# Reshaping a nanobody against a clostridial SCP2 domain

Target, an SCP2 sterol-binding domain-containing protein from Clostridia: MTYEQVVAKVKAKFADADASSIEGTQAIQINLEGKNVEGIFYIEAKDGKVNVEPYDYHDNWATVTIAPTNLLKILDGKLDPAAAYAADKVVINGSADAVMRILKLAK

Starting binder, a 116-residue nanobody: QVQLQESGGGLVQAGGSLRLSCVASGRTISDDLVVWFRQAPGKERKFVAAILHSNINYAESVKGRFTISRDNAKNTVHLQMNSLKPEDTAVYYCHSKDTYTNRKYWGKGTQVTVSS

In silico complex, binder last:
Amino acid sequence: MTYEQVVAKVKAKFADADASSIEGTQAIQINLEGKNVEGIFYIEAKDGKVNVEPYDYHDNWATVTIAPTNLLKILDGKLDPAAAYAADKVVINGSADAVMRILKLAK
Amino acid sequence: QVQLQESGGGLVQAGGSLRLSCVASGRTISDDLVVWFRQAPGKERKFVAAILHSNINYAESVKGRFTISRDNAKNTVHLQMNSLKPEDTAVYYCHSKDTYTNRKYWGKGTQVTVSS
């Protein structure tokens, strides 16, 4: 699985996400760290919608370092994000609350 | 020195209730991720419930039966366990993670035994 394929899968998980519960603009940066798959993208909740783009984010609420397989398990509902964070399968710098709020928006 | 102390375990009949408490000393855990895990003999430690401010999560197997809550005035997190089943038998561990430093703390666990 390539970086581009991972980002495409993540975009699909948020394509119809409802971010109306998110106040203002909140974003997290994802740093993918896996064998043969590395790269960055952001997940932005703004104006009731979620945008996923392969760029650095200015003023993100948190930076998340995670393996692609664990990220996809979380977005598929097969791994609880709080349990993953407790087990160090997710490294968070910044607001853990924002990470939990945004990841839960995935469909 | 930071300590987490679980209490409230014991022996209970199926269908009964127990309330677990996790009391922290040495630091304030009101801003921590607090997670209850459980471990049956010979099994891996499994996620039960988590609380981080207003974010609350449950394992599918306990939804509707268990309730996690936080009492910040007492530096305590609770797990109310209702409609207990023999499958809930385990040592229950309190885990606290400092979301700023990533430092982790574990309690020693409290035994819950549910008899049929």

The target site centred on two helical stretches, one bearing Pro81, Ala82, Ala83, Tyr85 and Ala86, the other Ala96, Asp97, Met100, Arg101 and Lys104. Loop residues Asp80 and Asp88 and strand residue Ile92 completed it. The binder met the first stretch with CDR1, CDR3 and its framework, and the second with CDR2. Numbering is sequential along each chain rather than by an antibody scheme.

All structures and binding outcomes here were computed, and none was tested experimentally. Each trial modified the baseline, meaning the best design up to that point.

## Trial 1: Asn102Gln

The Asn102Gln variant, modelled with the target, was seemingly a stronger binder. In CDR3, Asn102 had only grazed the target's Tyr85, whereas Gln102 hydrogen-bonded to it. The extra methylene probably brought the amide within reach. The change entered the baseline.

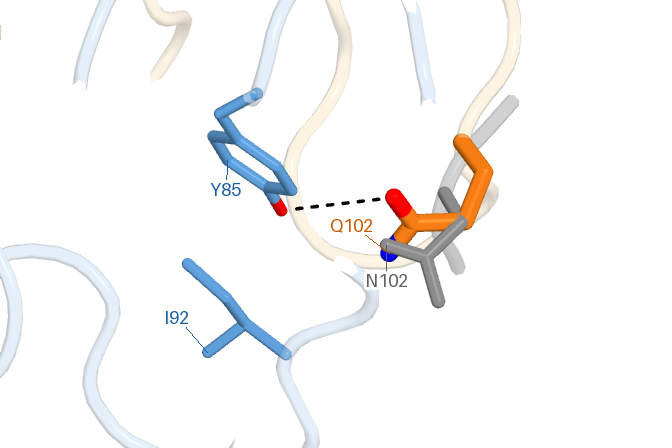
Asn102Gln beside target Tyr85 and Ile92, with the old side chain gray, the new one orange and target residues blue. In every panel, a dashed line is a polar contact in that particular model; the text follows the consensus of the predictions, so the two can differ.

## Trial 2: Leu52Phe + Asn55Val

Were the binder to take on Leu52Phe + Asn55Val, the predicted result would be a large loss of binding. In CDR2, Leu52 had rested against target Ala96 and Asp97, while Asn55 had hydrogen-bonded to Asp97 and touched Met100. The variant could not be placed reliably on the target. A bulky ring or a lost polar contact might have been responsible, but the trial could not separate them. Both changes were dropped.

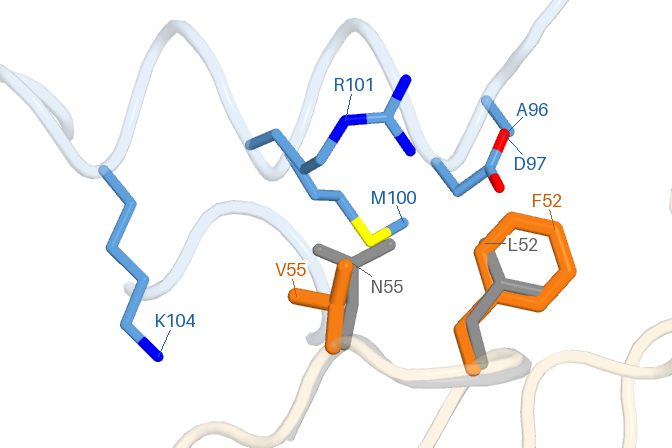
Leu52Phe + Asn55Val with target Ala96, Asp97, Met100, Arg101 and Lys104.

## Trial 3: Ser54Asp

Ser54Asp was evaluated for its effect on binding, and the computed call was favorable. Neither side chain at this CDR2 position made lasting contact with the target, so the contacts left the gain unexplained. Asp54 was carried forward.

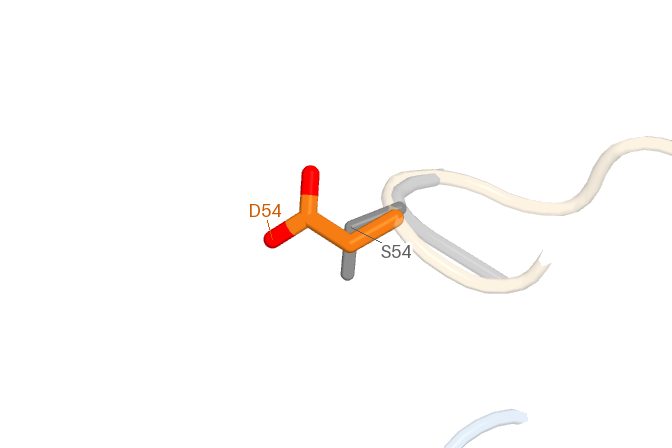
Ser54Asp, with no target residue near enough to draw.

## Trial 4: Asn55Thr

Next to the baseline, the Asn55Thr variant was predicted to bind worse. Thr55 gave up the hydrogen bond to target Asp97 and only brushed Met100. The binder's Asn57 also lost its hydrogen bond to target Lys104. Threonine was apparently too short to replace the polar contact with useful packing, and Asn55 stayed.

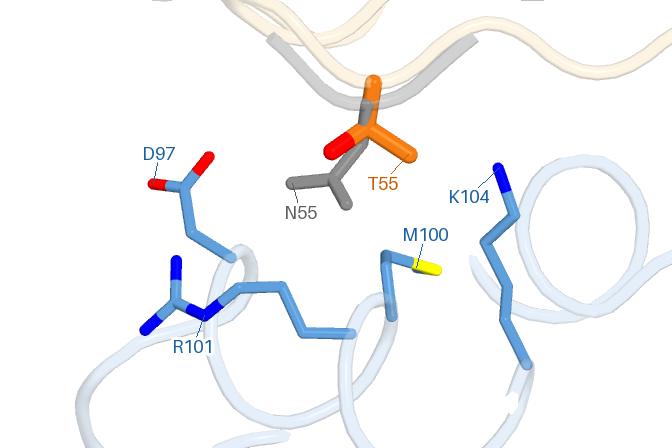
Asn55Thr with target Asp97, Met100, Arg101 and Lys104.

## Trial 5: Leu33Pro

Modelled in complex, the Leu33Pro variant looked a much weaker binder. Leu33 of CDR1 had lain against target Ala82, Tyr85 and Ala86, and with proline no dependable binding arrangement emerged. Proline restricts the backbone and lacks an amide hydrogen, so it may have distorted the support for this hydrophobic contact. It was discarded.

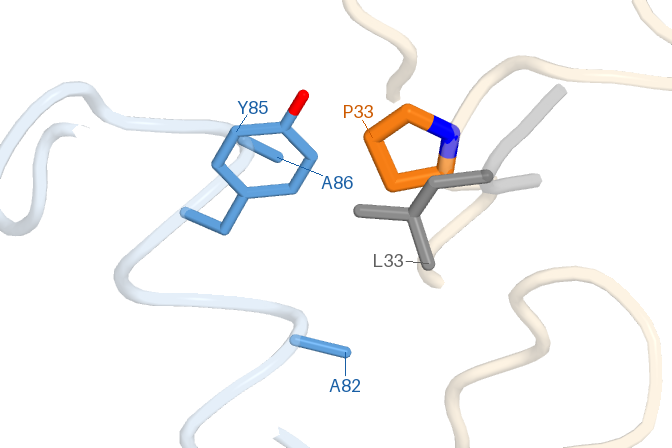
Leu33Pro with target Ala82, Tyr85 and Ala86.

## Trial 6: Asn55Ile

With Asn55Ile, the expected result was an improvement in binding. The hydrogen bond to target Asp97 disappeared, but Ile55 packed against Asp97, Met100 and Arg101. Methionine and the aliphatic part of arginine offer nonpolar surface, and isoleucine probably covered enough of it to repay the lost bond, as the smaller threonine had not. Ile55 joined the baseline.

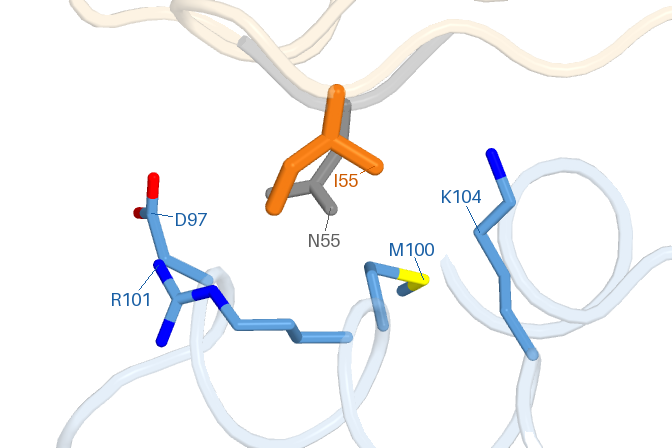
Asn55Ile with target Asp97, Met100, Arg101 and Lys104.

## Trial 7: Tyr100Arg

The computed verdict on Tyr100Arg was neutral. Neither tyrosine nor arginine at this CDR3 position engaged the target consistently, which may explain why so different a side chain mattered so little. The baseline kept Tyr100.

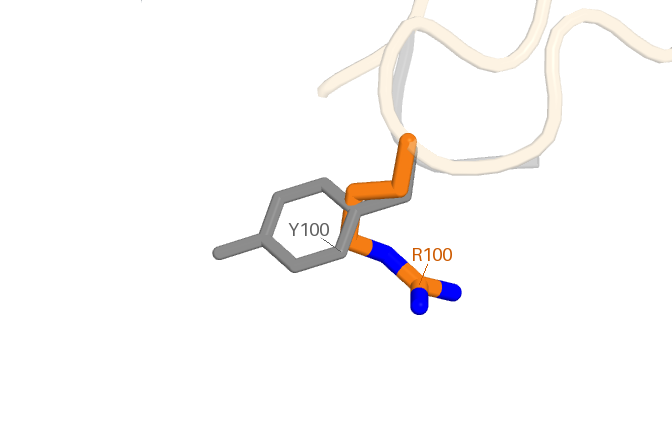
Tyr100Arg, with no target residue within drawing range.

## Trial 8: Ser30Glu

The Ser30Glu variant was predicted to bind about as well as the baseline. This CDR1 position had no persistent target contact before or after, so the new charge had no evident partner. The binder's Lys104 stopped packing against target Asp88, at no apparent cost. The change was not kept.

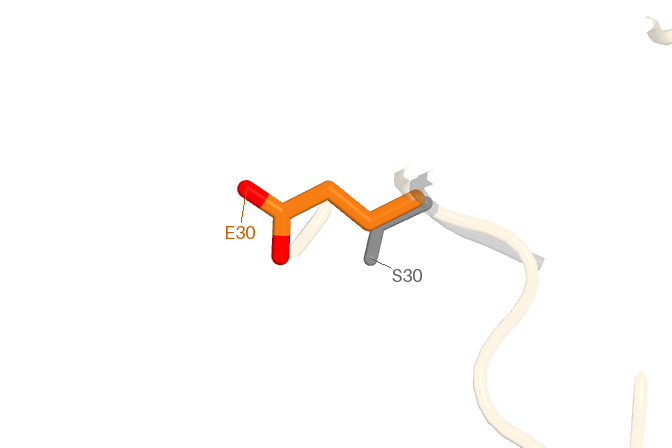
Ser30Glu, with no target residue close enough to show.

## Trial 9: Leu52Gln + Lys104Ile

The Leu52Gln + Lys104Ile variant appeared to be a far weaker binder when modelled. It replaced the leucine lying on target Ala96 and Asp97 with a polar residue, and removed the CDR3 lysine that packed against target Asp88 and formed a salt bridge with it. No trustworthy complex was obtained. Either loss could have mattered, and both changes were rejected.

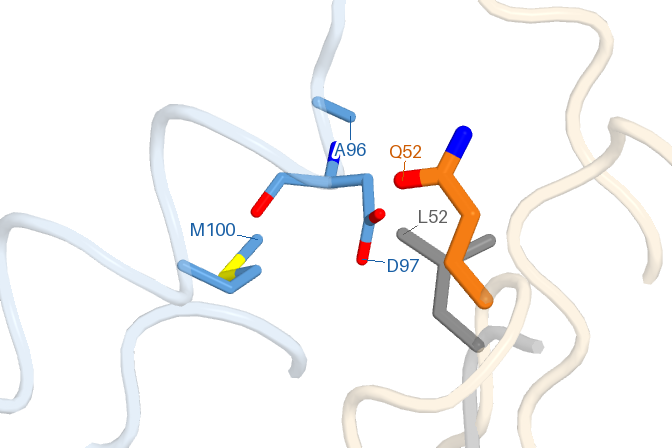
Leu52Gln with target Ala96, Asp97 and Met100.

## Trial 10: Val35Leu + His95Tyr

Adopting Val35Leu + His95Tyr would, by prediction, leave binding about the same. In CDR1, Val35 had skimmed target Ala82 and Ala86, while Leu35 packed on Ala83 and Ala86. In CDR3, Tyr95 kept histidine's contact with Ala86 and added a hydrogen bond to its backbone. However, the binder's Phe37 lost its packing on Ala86, as did its Lys104 on target Asp88. Gains and losses may have cancelled, and the baseline stood.

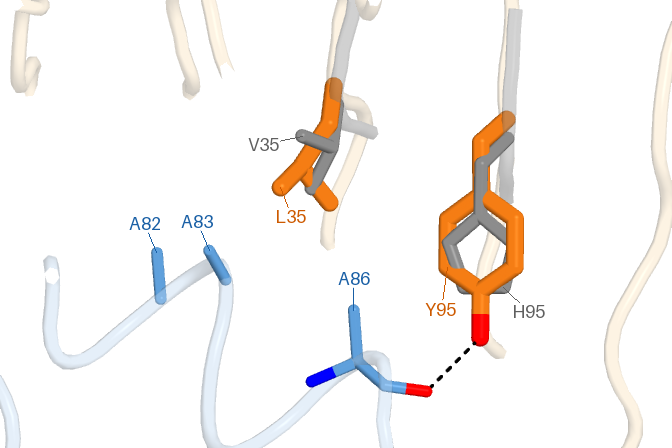
Val35Leu + His95Tyr with target Ala82, Ala83 and Ala86.

## Trial 11: Arg103Glu

Arg103Glu was assessed, and its predicted effect on binding was neutral. Neither residue at this CDR3 position held a target contact, which probably made the charge reversal tolerable. Packing between binder Lys104 and target Asp88 again lapsed without a clear penalty. Arg103 was retained.

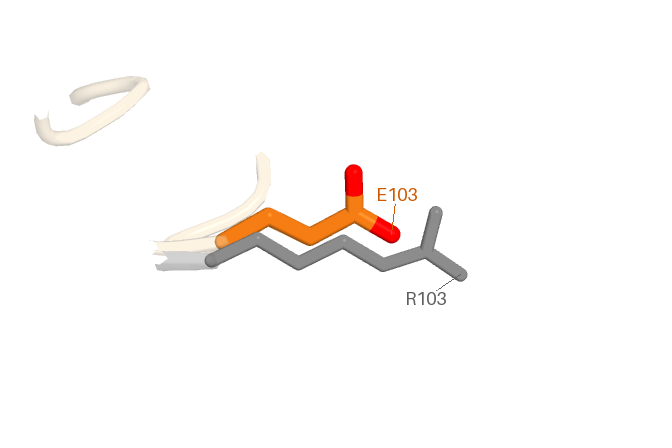
Arg103Glu, with no target residue near enough to appear.

## Trial 12: Leu33Val + Tyr100Arg

Compared with the baseline, the Leu33Val + Tyr100Arg variant was predicted to bind better. Val33 kept leucine's contacts with target Ala82 and Tyr85, and Arg100 made no steady contact. Elsewhere, the binder's Val35 settled onto Ala82 and its Lys104 gained a hydrogen bond to the backbone of target Ala86.

Since Tyr100Arg alone had been neutral on this baseline, Leu33Val was the likelier cause, perhaps because a shorter side chain let the surfaces fit more closely. Both changes were carried forward.

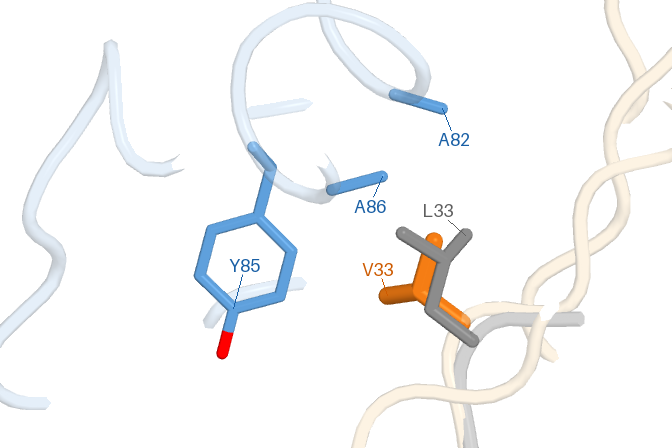
Leu33Val with target Ala82, Tyr85 and Ala86.

## Trial 13: Thr99Tyr

In the model, the Thr99Tyr variant was seemingly a much weaker binder. Thr99 of CDR3 had touched both target Tyr85 and Ala96, whereas Tyr99 barely reached Tyr85. The hydrogen bond from binder Lys104 to the target's Ala86 backbone also vanished. The ring was probably too large for the space threonine had filled, and Thr99 stayed.

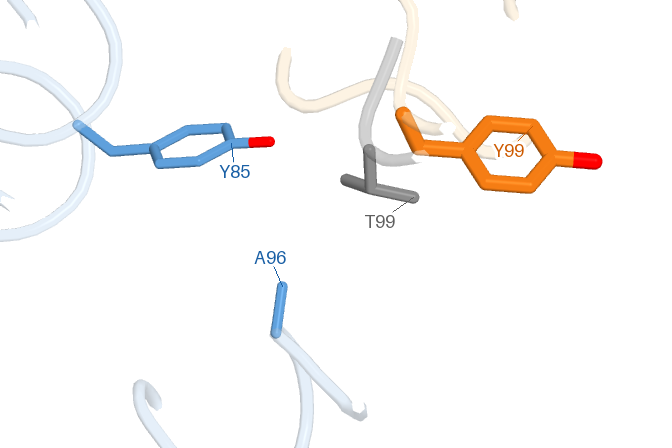
Thr99Tyr with target Tyr85 and Ala96.

## Trial 14: Val33Asp + Val35Ile

Were the binder to carry Val33Asp + Val35Ile, a large loss of binding would be expected. Both valines had packed on target Ala82, and Val33 on Tyr85 too, but the variant found no convincing position on the target. Burying a carboxylate against this nonpolar patch would be costly, though the added bulk of Ile35 could also have contributed. Neither change was kept.

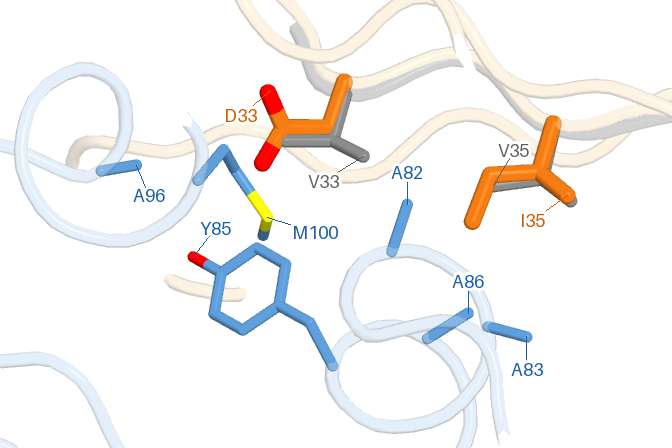
Val33Asp + Val35Ile laid onto the earlier design's pose, with target Ala82, Ala83, Tyr85, Ala86, Ala96 and Met100.

## Trial 15: Val33Tyr

The computed call on Val33Tyr was strongly unfavorable. Tyr33 still packed on target Ala82 and Tyr85 and extended to Met100, while the binder's Phe47 gained contact with Ala82. Yet binder Val35 came away from Ala82, and binder Asn57 lost both its hydrogen bond and its packing with target Asp80. The ring seemed to gain reach by displacing its neighbours' contacts, and it was rejected.

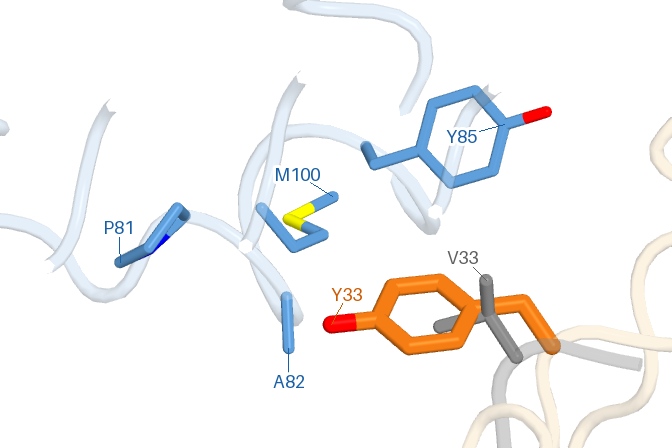
Val33Tyr with target Pro81, Ala82, Tyr85 and Met100.

## Trial 16: Val35Ser

Beside the baseline, the Val35Ser variant was predicted to bind far worse. Ser35 lost valine's contact with target Ala82. The binder's Val33 also left Ala82, although its Phe47 now touched that residue, and its Asn57 no longer hydrogen-bonded to target Lys104. A small polar side chain probably left the hydrophobic cluster underfilled. Val35 remained.

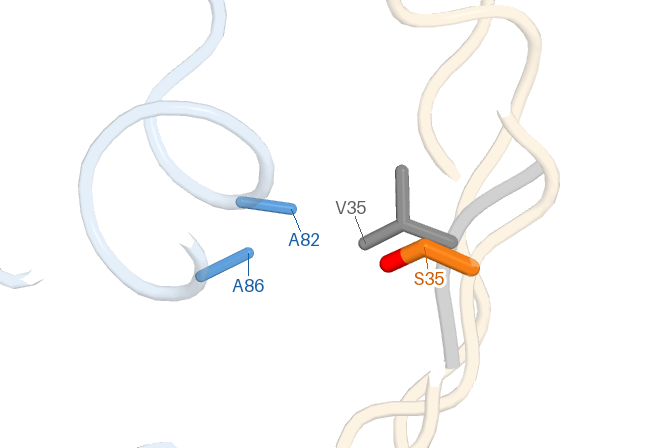
Val35Ser with target Ala82 and Ala86.

## Trial 17: Val33Thr

The modelled Val33Thr variant came out as a much weaker binder. Thr33 held on to target Tyr85 but lost Ala82, and binder Lys104 lost its hydrogen bond to the target's Ala86 backbone. Threonine has nearly the shape of valine, with a hydroxyl replacing a methyl, so the result suggested that nonpolar character mattered here as well as size. The baseline was unchanged.

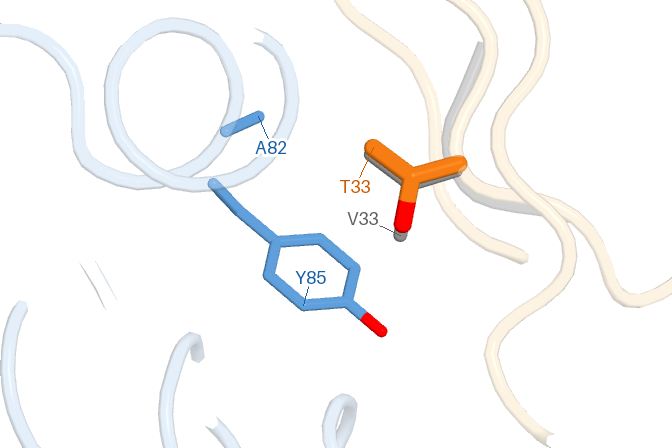
Val33Thr with target Ala82 and Tyr85.

## Trial 18: Val35Met

With Val35Met, the predicted result was a large loss of binding. Met35 kept target Ala82 and added Ala86, but the binder's Val33 lost Ala82, its Phe37 lost Ala86, and its Asn57 lost the hydrogen bond to target Asp80. The long side chain may have crowded out its neighbours. It was not adopted.

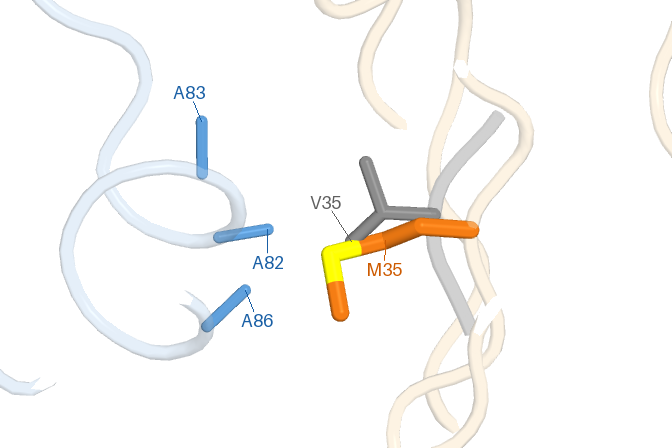
Val35Met with target Ala82, Ala83 and Ala86.

## The final design

The best design came from trial 12 and combined Leu33Val + Ser54Asp + Asn55Ile + Tyr100Arg + Asn102Gln. It was predicted to bind far better than the starting nanobody, with a confidently modelled interface.

Final sequence: QVQLQESGGGLVQAGGSLRLSCVASGRTISDDVVVWFRQAPGKERKFVAAILHDIINYAESVKGRFTISRDNAKNTVHLQMNSLKPEDTAVYYCHSKDTRTQRKYWGKGTQVTVSS

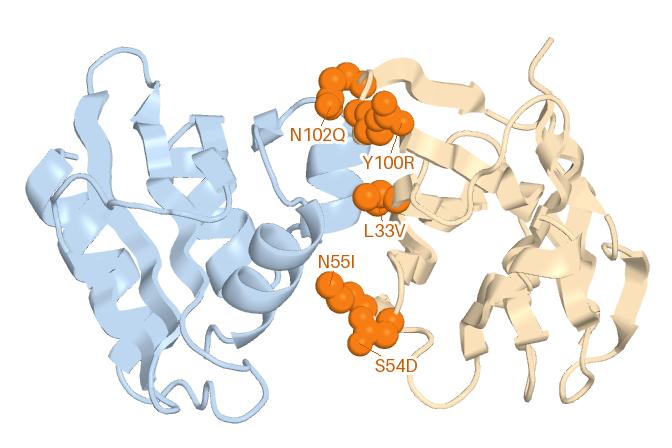
The final complex, with the target pale blue, the binder pale orange and side chains that differ from the start as orange spheres.

## What this target wants from a binder

The predictions favored compact, nonpolar side chains against the target's alanine-rich helix. Binder Val33 and Val35 covered Ala82, while Phe37, Phe47 and His95 supplied packing on Ala83 or Ala86. Proline, tyrosine and threonine at binder position 33 fared badly, as did serine and methionine at 35. Leucine at 35 was tolerated in its one pairing, with Tyr95.

On the other helix, the models preferred a sizeable hydrophobic residue at binder position 55, with isoleucine spanning target Asp97, Met100 and Arg101. Binder Leu52 lay on Ala96 and Asp97, and both variants that replaced it did poorly, though each carried a second change. Around the target's Tyr85, the predictions favored a small threonine over tyrosine at binder position 99, and a glutamine long enough to hydrogen-bond at 102.

Polar contacts framed this packing. Binder His53 hydrogen-bonded to target Asp97, binder Asn57 to target Asp80 and Lys104, and the backbone of binder Ile56 to that same lysine. The binder's Lys97 and Lys104 formed salt bridges with target Asp88 and hydrogen bonds to the backbone of Tyr85 and Ala86, respectively. Binder Asp54 was favored for no clear reason, despite ending up near the like charge of target Asp97, and new charges at binder positions 30, 100 and 103 made little difference alone. Above all, the predictions argued against polar groups on the alanine patch and against bulk that gained a contact at its neighbours' expense.